# An antibody Fv against the rhodanese domain of UBA4

The target was the rhodanese domain of UBA4, an adenylyltransferase and sulfurtransferase from the yeast Lodderomyces elongisporus.

Target sequence: QSREHTLIDVRPKEQFEITNLPGSINLDWPLVFSKCDNDKIDLLLPQDITKADQLYVICRFGNDSQLATAKLIEAGYLNAKDIIGGLNKWSEDIDAAFP

The site comprised the N-terminal segment, strand residues Leu7, Tyr56 and Ile58, loop residues including Leu21, Pro22 and Ile83, and a helix bearing Lys89, Trp90 and Ile94.

Starting Fv: VH: QVQLVQSGAEVKKPGSSVKVSCKASGYTINGDYINWVRQAPGQGLEWMGEILVIFGLLYYNEKFKAKATITADKSTSTAYMELSSLRSEDTAVYYCARTDLETNAGMDYWGQGTTVTVSS VL: DIQMTQSPSSLSASVGDRVTITCRASQDISNRLNWYQQKPGKAPKLLIYYADKLESGVPSRFSGSGSGTDFTFTISSLQPEDIATYFCQQMSSYPITFGGGTKVEIK

Binder residues carry H: or L: for the heavy or light chain, numbered sequentially along each; unprefixed residues belong to the target. All structures and binding outcomes were computed, and none was measured. Each round modified the baseline, the best design up to that point. The starting Fv had no reliably modelled binding position.

## Round 1

H:Leu101Tyr in CDR-H3 was paired with L:Ser93Tyr in CDR-L3; neither original residue had assignable contacts. With these changes, predicted binding improved greatly, and the variant became the baseline.

H:Tyr101 lay against Leu21, Pro22 and Trp90 and hydrogen-bonded to the Pro22 backbone, while L:Tyr93 rested on Gln1 and Ser2. The rings probably supplied broad packing surfaces, although their separate contributions were unknown.

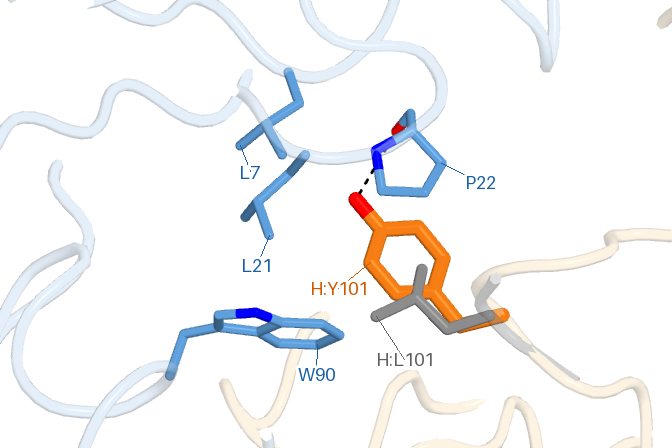
H:Leu101Tyr near Leu7, Leu21, Pro22 and Trp90, with the old side chain gray, the new one orange and target residues blue. Dashes in these pictures mark polar contacts in a single prediction; the text follows the consensus of the predictions, so the two can differ.

## Round 2

H:Tyr33Gln, H:Leu57Asn and L:Tyr93Phe altered residues that touched, respectively, Arg3 (from CDR-H1), Tyr56 and Ile83 (from CDR-H2), and Gln1 and Ser2. The variant was a far weaker predicted binder and was discarded.

No dependable pose emerged. Exchanging two packing side chains for polar amides may have been costly, but no single change could be blamed.

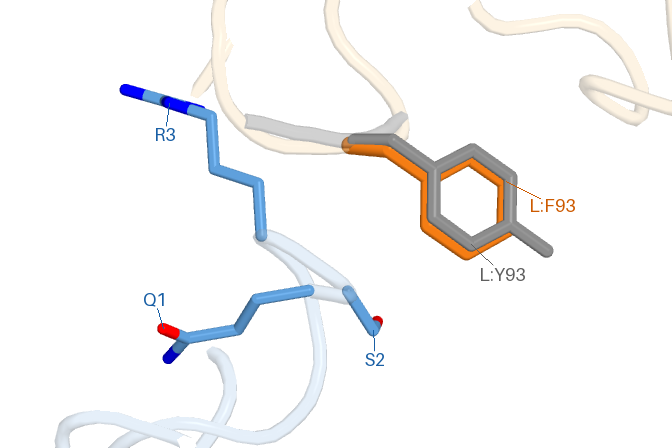
L:Tyr93Phe overlaid near Gln1, Ser2 and Arg3.

## Round 3

H:Asn30Leu replaced a CDR-H1 residue that grazed Asp93 and Ile94, and H:Leu57Ser shortened the side chain lying on Tyr56 and Ile83. The pair sharply weakened predicted binding, so the baseline stood.

H:Leu30 packed against Ile94 and H:Tyr33 gained His5, but H:Ser57 reached only Tyr56. Nearby, H:Ile54 lost Lys89 and Asp93, and H:Phe55 lost Leu21. Serine was plausibly too small and polar to keep CDR-H2 seated.

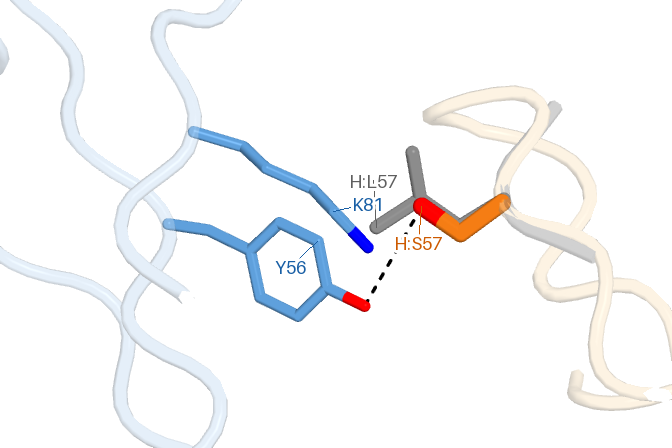
H:Leu57Ser overlaid near Tyr56 and Lys81.

## Round 4

H:Leu57Ile, H:Tyr101Phe and L:Tyr93Ser revisited the contacts with Tyr56 and Ile83, the patch around Pro22, and the N-terminus, respectively. Adding them was expected to make binding weaker, and they were dropped.

H:Ile57 traded Ile83 for Lys81, and L:Ser93 only brushed the first three target residues. H:Phe101 moved to His5 and Tyr56, while H:Phe55 lost Leu21 and Ile58. Phenylalanine lacks the hydroxyl that could tether position 101 to Pro22, one possible cause of the rearrangement.

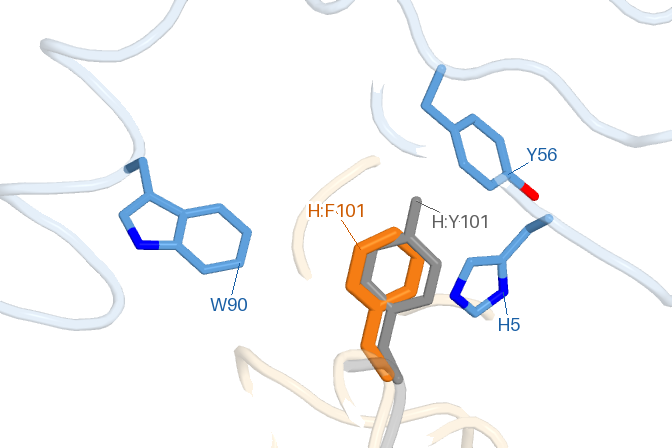
H:Tyr101Phe overlaid near His5, Tyr56 and Trp90.

## Round 5

H:Leu57Phe enlarged the residue on Tyr56 and Ile83, while L:Tyr93Ser removed the ring beside Gln1 and Ser2. The combination was best regarded as neutral for predicted binding and was not adopted.

H:Phe57 kept both partners and added Leu7, whereas L:Ser93 made only marginal contact. Either both changes were tolerated, or extra hydrophobic packing offset a loss at the N-terminus.

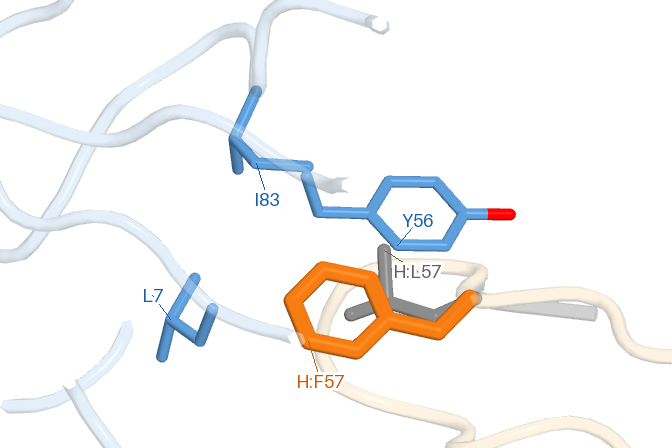
H:Leu57Phe beside Leu7, Tyr56 and Ile83.

## Round 6

H:Phe55Asn acted alone on a CDR-H2 ring surrounded by Leu21, Ile58, Ile83, Lys89 and Trp90. This variant was predicted to bind far less tightly than the baseline and was set aside.

It could no longer be placed on the target with confidence. A small amide presumably could neither fill this largely nonpolar hollow nor recover the hydrogen bonds it would surrender to enter it.

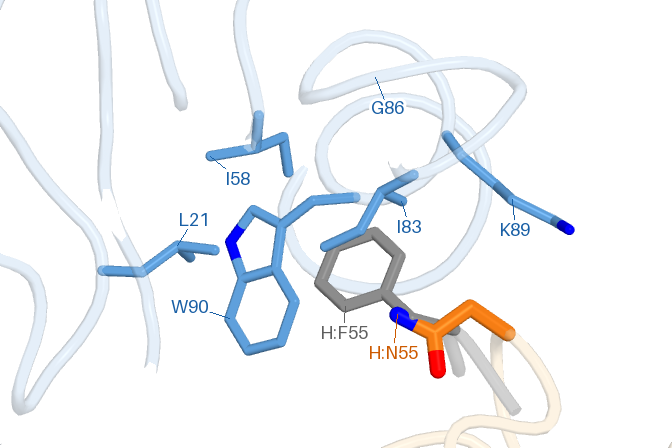
H:Phe55Asn overlaid among Leu21, Ile58, Ile83, Gly86, Lys89 and Trp90.

## Round 7

H:Thr99Glu changed a CDR-H3 residue with no persistent target contact. Once it was introduced, computed binding improved, giving a new baseline.

H:Glu99 formed a salt bridge with Arg3. Its length and negative charge apparently outweighed the loss of three contacts: H:Glu102 with Pro22, L:Met91 with Arg3, and a salt bridge between L:Arg32 and Glu4.

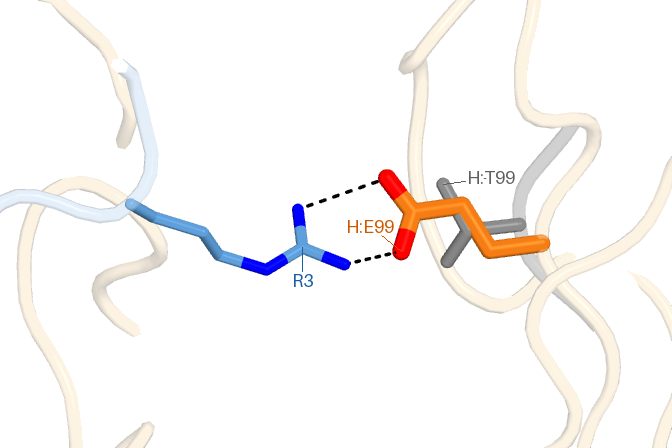
H:Thr99Glu beside Arg3.

## Round 8

H:Gly56Val added a side chain at a CDR-H2 position without steady contact, and L:Ile96Gln replaced a CDR-L3 residue lying against Arg3. The result was a stronger predicted binder, and both changes were carried forward.

H:Val56 only skimmed Tyr56, and L:Gln96 stayed against Arg3. H:Tyr59 switched its hydrogen bond from Thr6 to the Gln54 backbone, H:Asn30 gained Ile94, and H:Asn104 lost a hydrogen bond to Arg3. Glutamine may have been a better neighbour for the charged arginine, but the contacts gave no clear explanation.

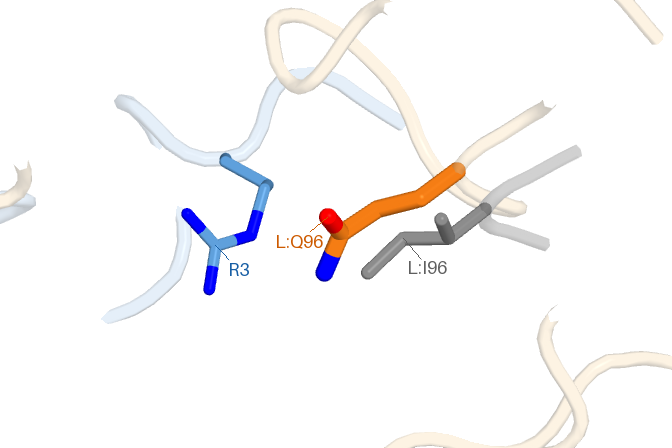
L:Ile96Gln beside Arg3.

## Round 9

H:Ile54Val and H:Tyr59Arg both fell in CDR-H2. The isoleucine packed against Lys89, Trp90 and Ile94; the tyrosine covered Thr6, Gln54 and Tyr56. The changes weakened predicted binding and were not kept.

H:Val54 retained a backbone hydrogen bond to Lys89 but no longer packed against it. H:Arg59 kept the tyrosine's partners and added a hydrogen bond to the Thr6 backbone, while L:Tyr94 lost its packing with Gln1. A shorter side chain and a flexible substitute for a ring may each have loosened the fit.

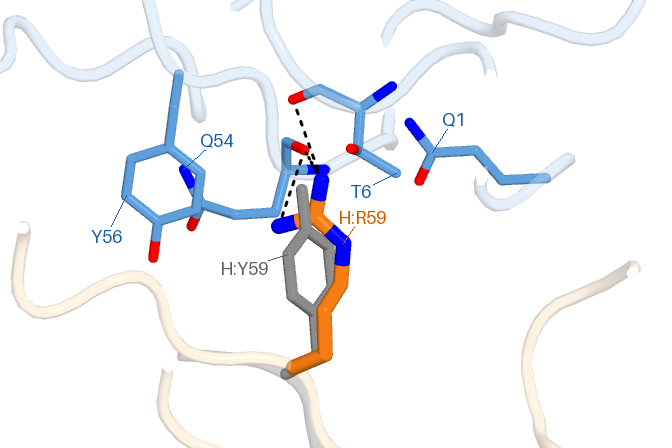
H:Tyr59Arg near Gln1, Thr6, Gln54 and Tyr56.

## Round 10

H:Thr28Leu and H:Ile29Phe in CDR-H1 accompanied H:Thr103Asp in CDR-H3. None of the original residues touched the target consistently. Adding the three was expected to tighten binding, and they entered the baseline.

H:Leu28 just reached Ile94, the other two made no lasting contact, and H:Asn30 lost its packing there. Direct contacts did not account for the gain; an effect on loop shape was conceivable.

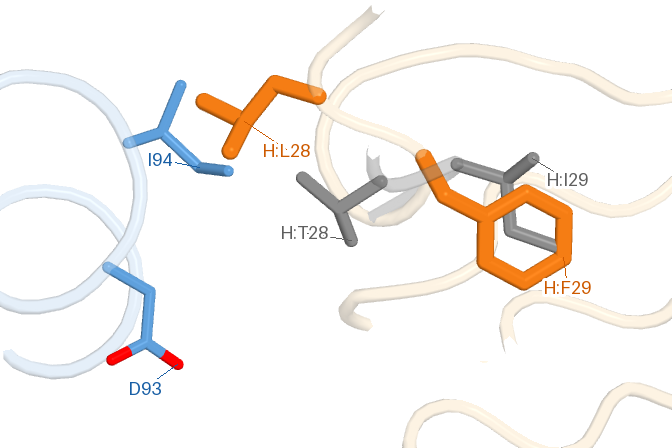
H:Thr28Leu and H:Ile29Phe, shown with Asp93 and Ile94.

## Round 11

H:Tyr101Phe removed the hydroxyl from the residue that hydrogen-bonded to Pro22 and packed against it and Trp90. L:Met91Glu replaced a CDR-L3 residue at the fringe of Arg3. Together they amounted to a large predicted downgrade, leaving the baseline unchanged.

H:Phe101 packed against Leu21, Pro22 and Trp90 without the hydrogen bond. L:Glu91 formed a salt bridge with Arg3, but L:Tyr94 lost its hydrogen bond to that residue. Since H:Glu50 and H:Glu99 already paired with Arg3, another carboxylate may have crowded it. The missing hydroxyl was an equally plausible cause.

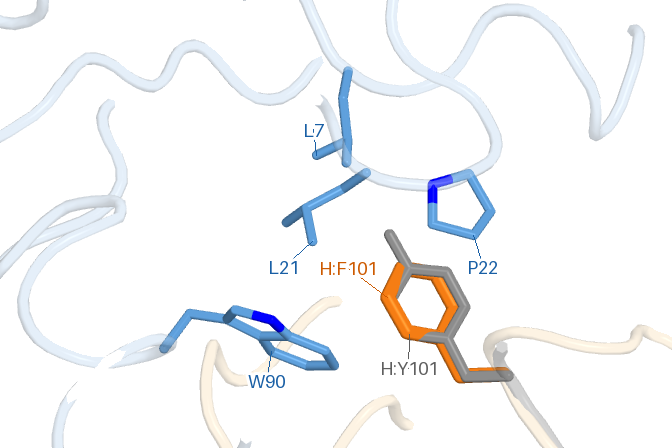
H:Tyr101Phe near Leu7, Leu21, Pro22 and Trp90.

## Round 12

H:Tyr59Lys replaced the ring on Thr6, Gln54 and Tyr56. L:Tyr94Ser shortened a CDR-L3 residue that packed against Gln1, Arg3 and Thr6 and hydrogen-bonded to the first two. This variant was modelled as binding far less tightly and was abandoned.

Its position on the target became uncertain. Both rings had met at Thr6, so removing them together probably stripped support from the N-terminal segment.

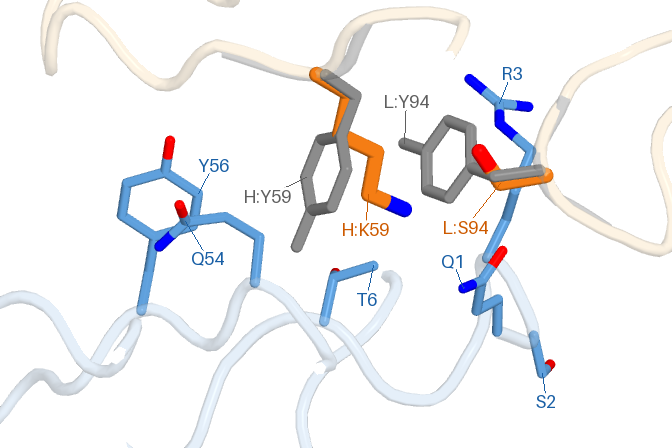
H:Tyr59Lys and L:Tyr94Ser overlaid near Gln1, Ser2, Arg3, Thr6, Gln54 and Tyr56.

## Round 13

H:Leu28Val, H:Leu57Ile and H:Tyr101Val placed β-branched residues at the edge of Ile94, on Tyr56 and Ile83, and on Pro22 and Trp90, respectively. With these changes, predicted binding fell steeply, and none was retained.

Packing partners were largely preserved, but H:Val101 made no hydrogen bond to Pro22. This echoed both phenylalanine variants, although position 101 was never changed alone.

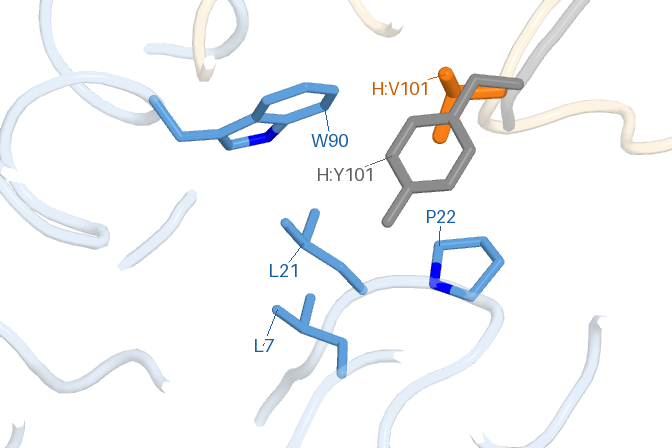
H:Tyr101Val near Leu7, Leu21, Pro22 and Trp90.

## Round 14

H:Leu57Pro and L:Tyr93Leu exchanged the residue on Tyr56 and Ile83 and the ring on Gln1 and Ser2. The variant was a much weaker predicted binder, and the baseline held.

No trustworthy pose was found. Proline restricts the backbone and may have distorted CDR-H2, where neighbouring H:Leu58 made a backbone hydrogen bond to Tyr56. The light-chain change could also have contributed.

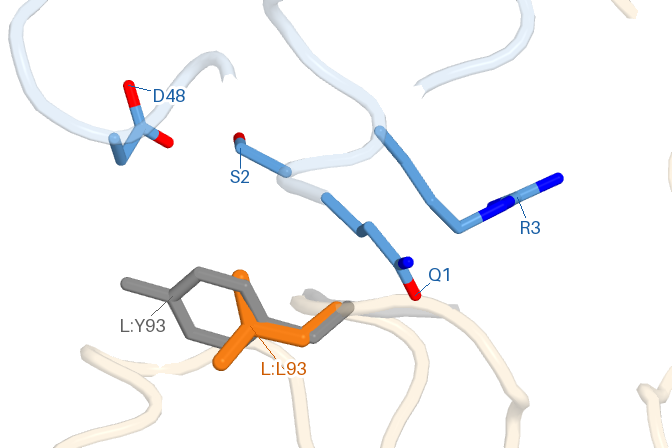
L:Tyr93Leu overlaid near Gln1, Ser2, Arg3 and Asp48.

## Round 15

H:Tyr59Asn and L:Tyr93Arg replaced the ring spanning Thr6, Gln54 and Tyr56 and the one beside Gln1 and Ser2. They greatly weakened predicted binding and were rejected.

The Fv shifted: H:Asn59 merely grazed Thr19, L:Arg93 found no stable partner, H:Leu57 lost Ile83, and L:Tyr94 lost its hydrogen bond to Arg3. As with arginine and lysine, asparagine at H:59 seemed a poor replacement for a flat aromatic surface.

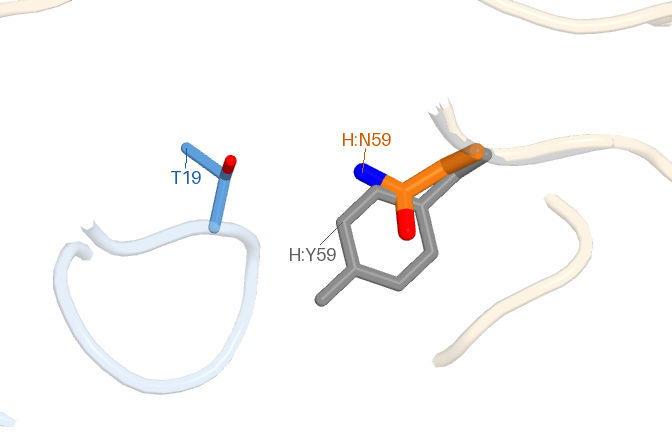
H:Tyr59Asn overlaid, shown with Thr19.

## The final design and what the target favored

The best design came from round 10. It had a confidently modelled interface and far better predicted binding than the start, and carried H:Thr28Leu, H:Ile29Phe, H:Gly56Val, H:Thr99Glu, H:Leu101Tyr, H:Thr103Asp, L:Ser93Tyr and L:Ile96Gln.

Final Fv: VH: QVQLVQSGAEVKKPGSSVKVSCKASGYLFNGDYINWVRQAPGQGLEWMGEILVIFVLLYYNEKFKAKATITADKSTSTAYMELSSLRSEDTAVYYCAREDYEDNAGMDYWGQGTTVTVSS VL: DIQMTQSPSSLSASVGDRVTITCRASQDISNRLNWYQQKPGKAPKLLIYYADKLESGVPSRFSGSGSGTDFTFTISSLQPEDIATYFCQQMSYYPQTFGGGTKVEIK

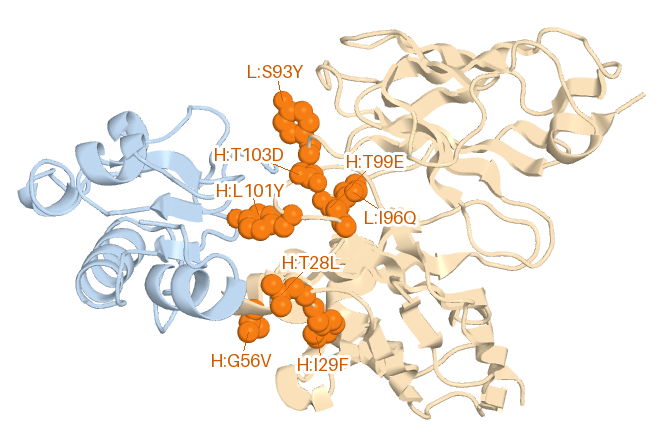
The final complex, with the target pale blue, the binder pale orange and side chains differing from the start as orange spheres.

The predictions favored a hydrophobic CDR-H2, with H:Phe55 among Leu21, Ile58, Ile83 and Trp90, H:Ile54 against the helix, and leucine or possibly phenylalanine at H:57. They favored tyrosine at H:59 on Thr6, Gln54 and Tyr56, and at H:101, where it both packed and hydrogen-bonded to Pro22.

At the N-terminus, they favored H:Glu50 and H:Glu99 paired with Arg3, supported by L:Tyr94 and L:Gln96. L:Tyr93 covered Gln1 and Ser2, though its necessity was less certain. Only H:Phe55 and H:Glu99 were assessed through single changes.

The models argued against a small polar residue at H:55 and, more tentatively, against polar, β-branched or proline residues at H:57, loss of the tyrosines at H:59, H:101 or L:94, and a further acid at L:91.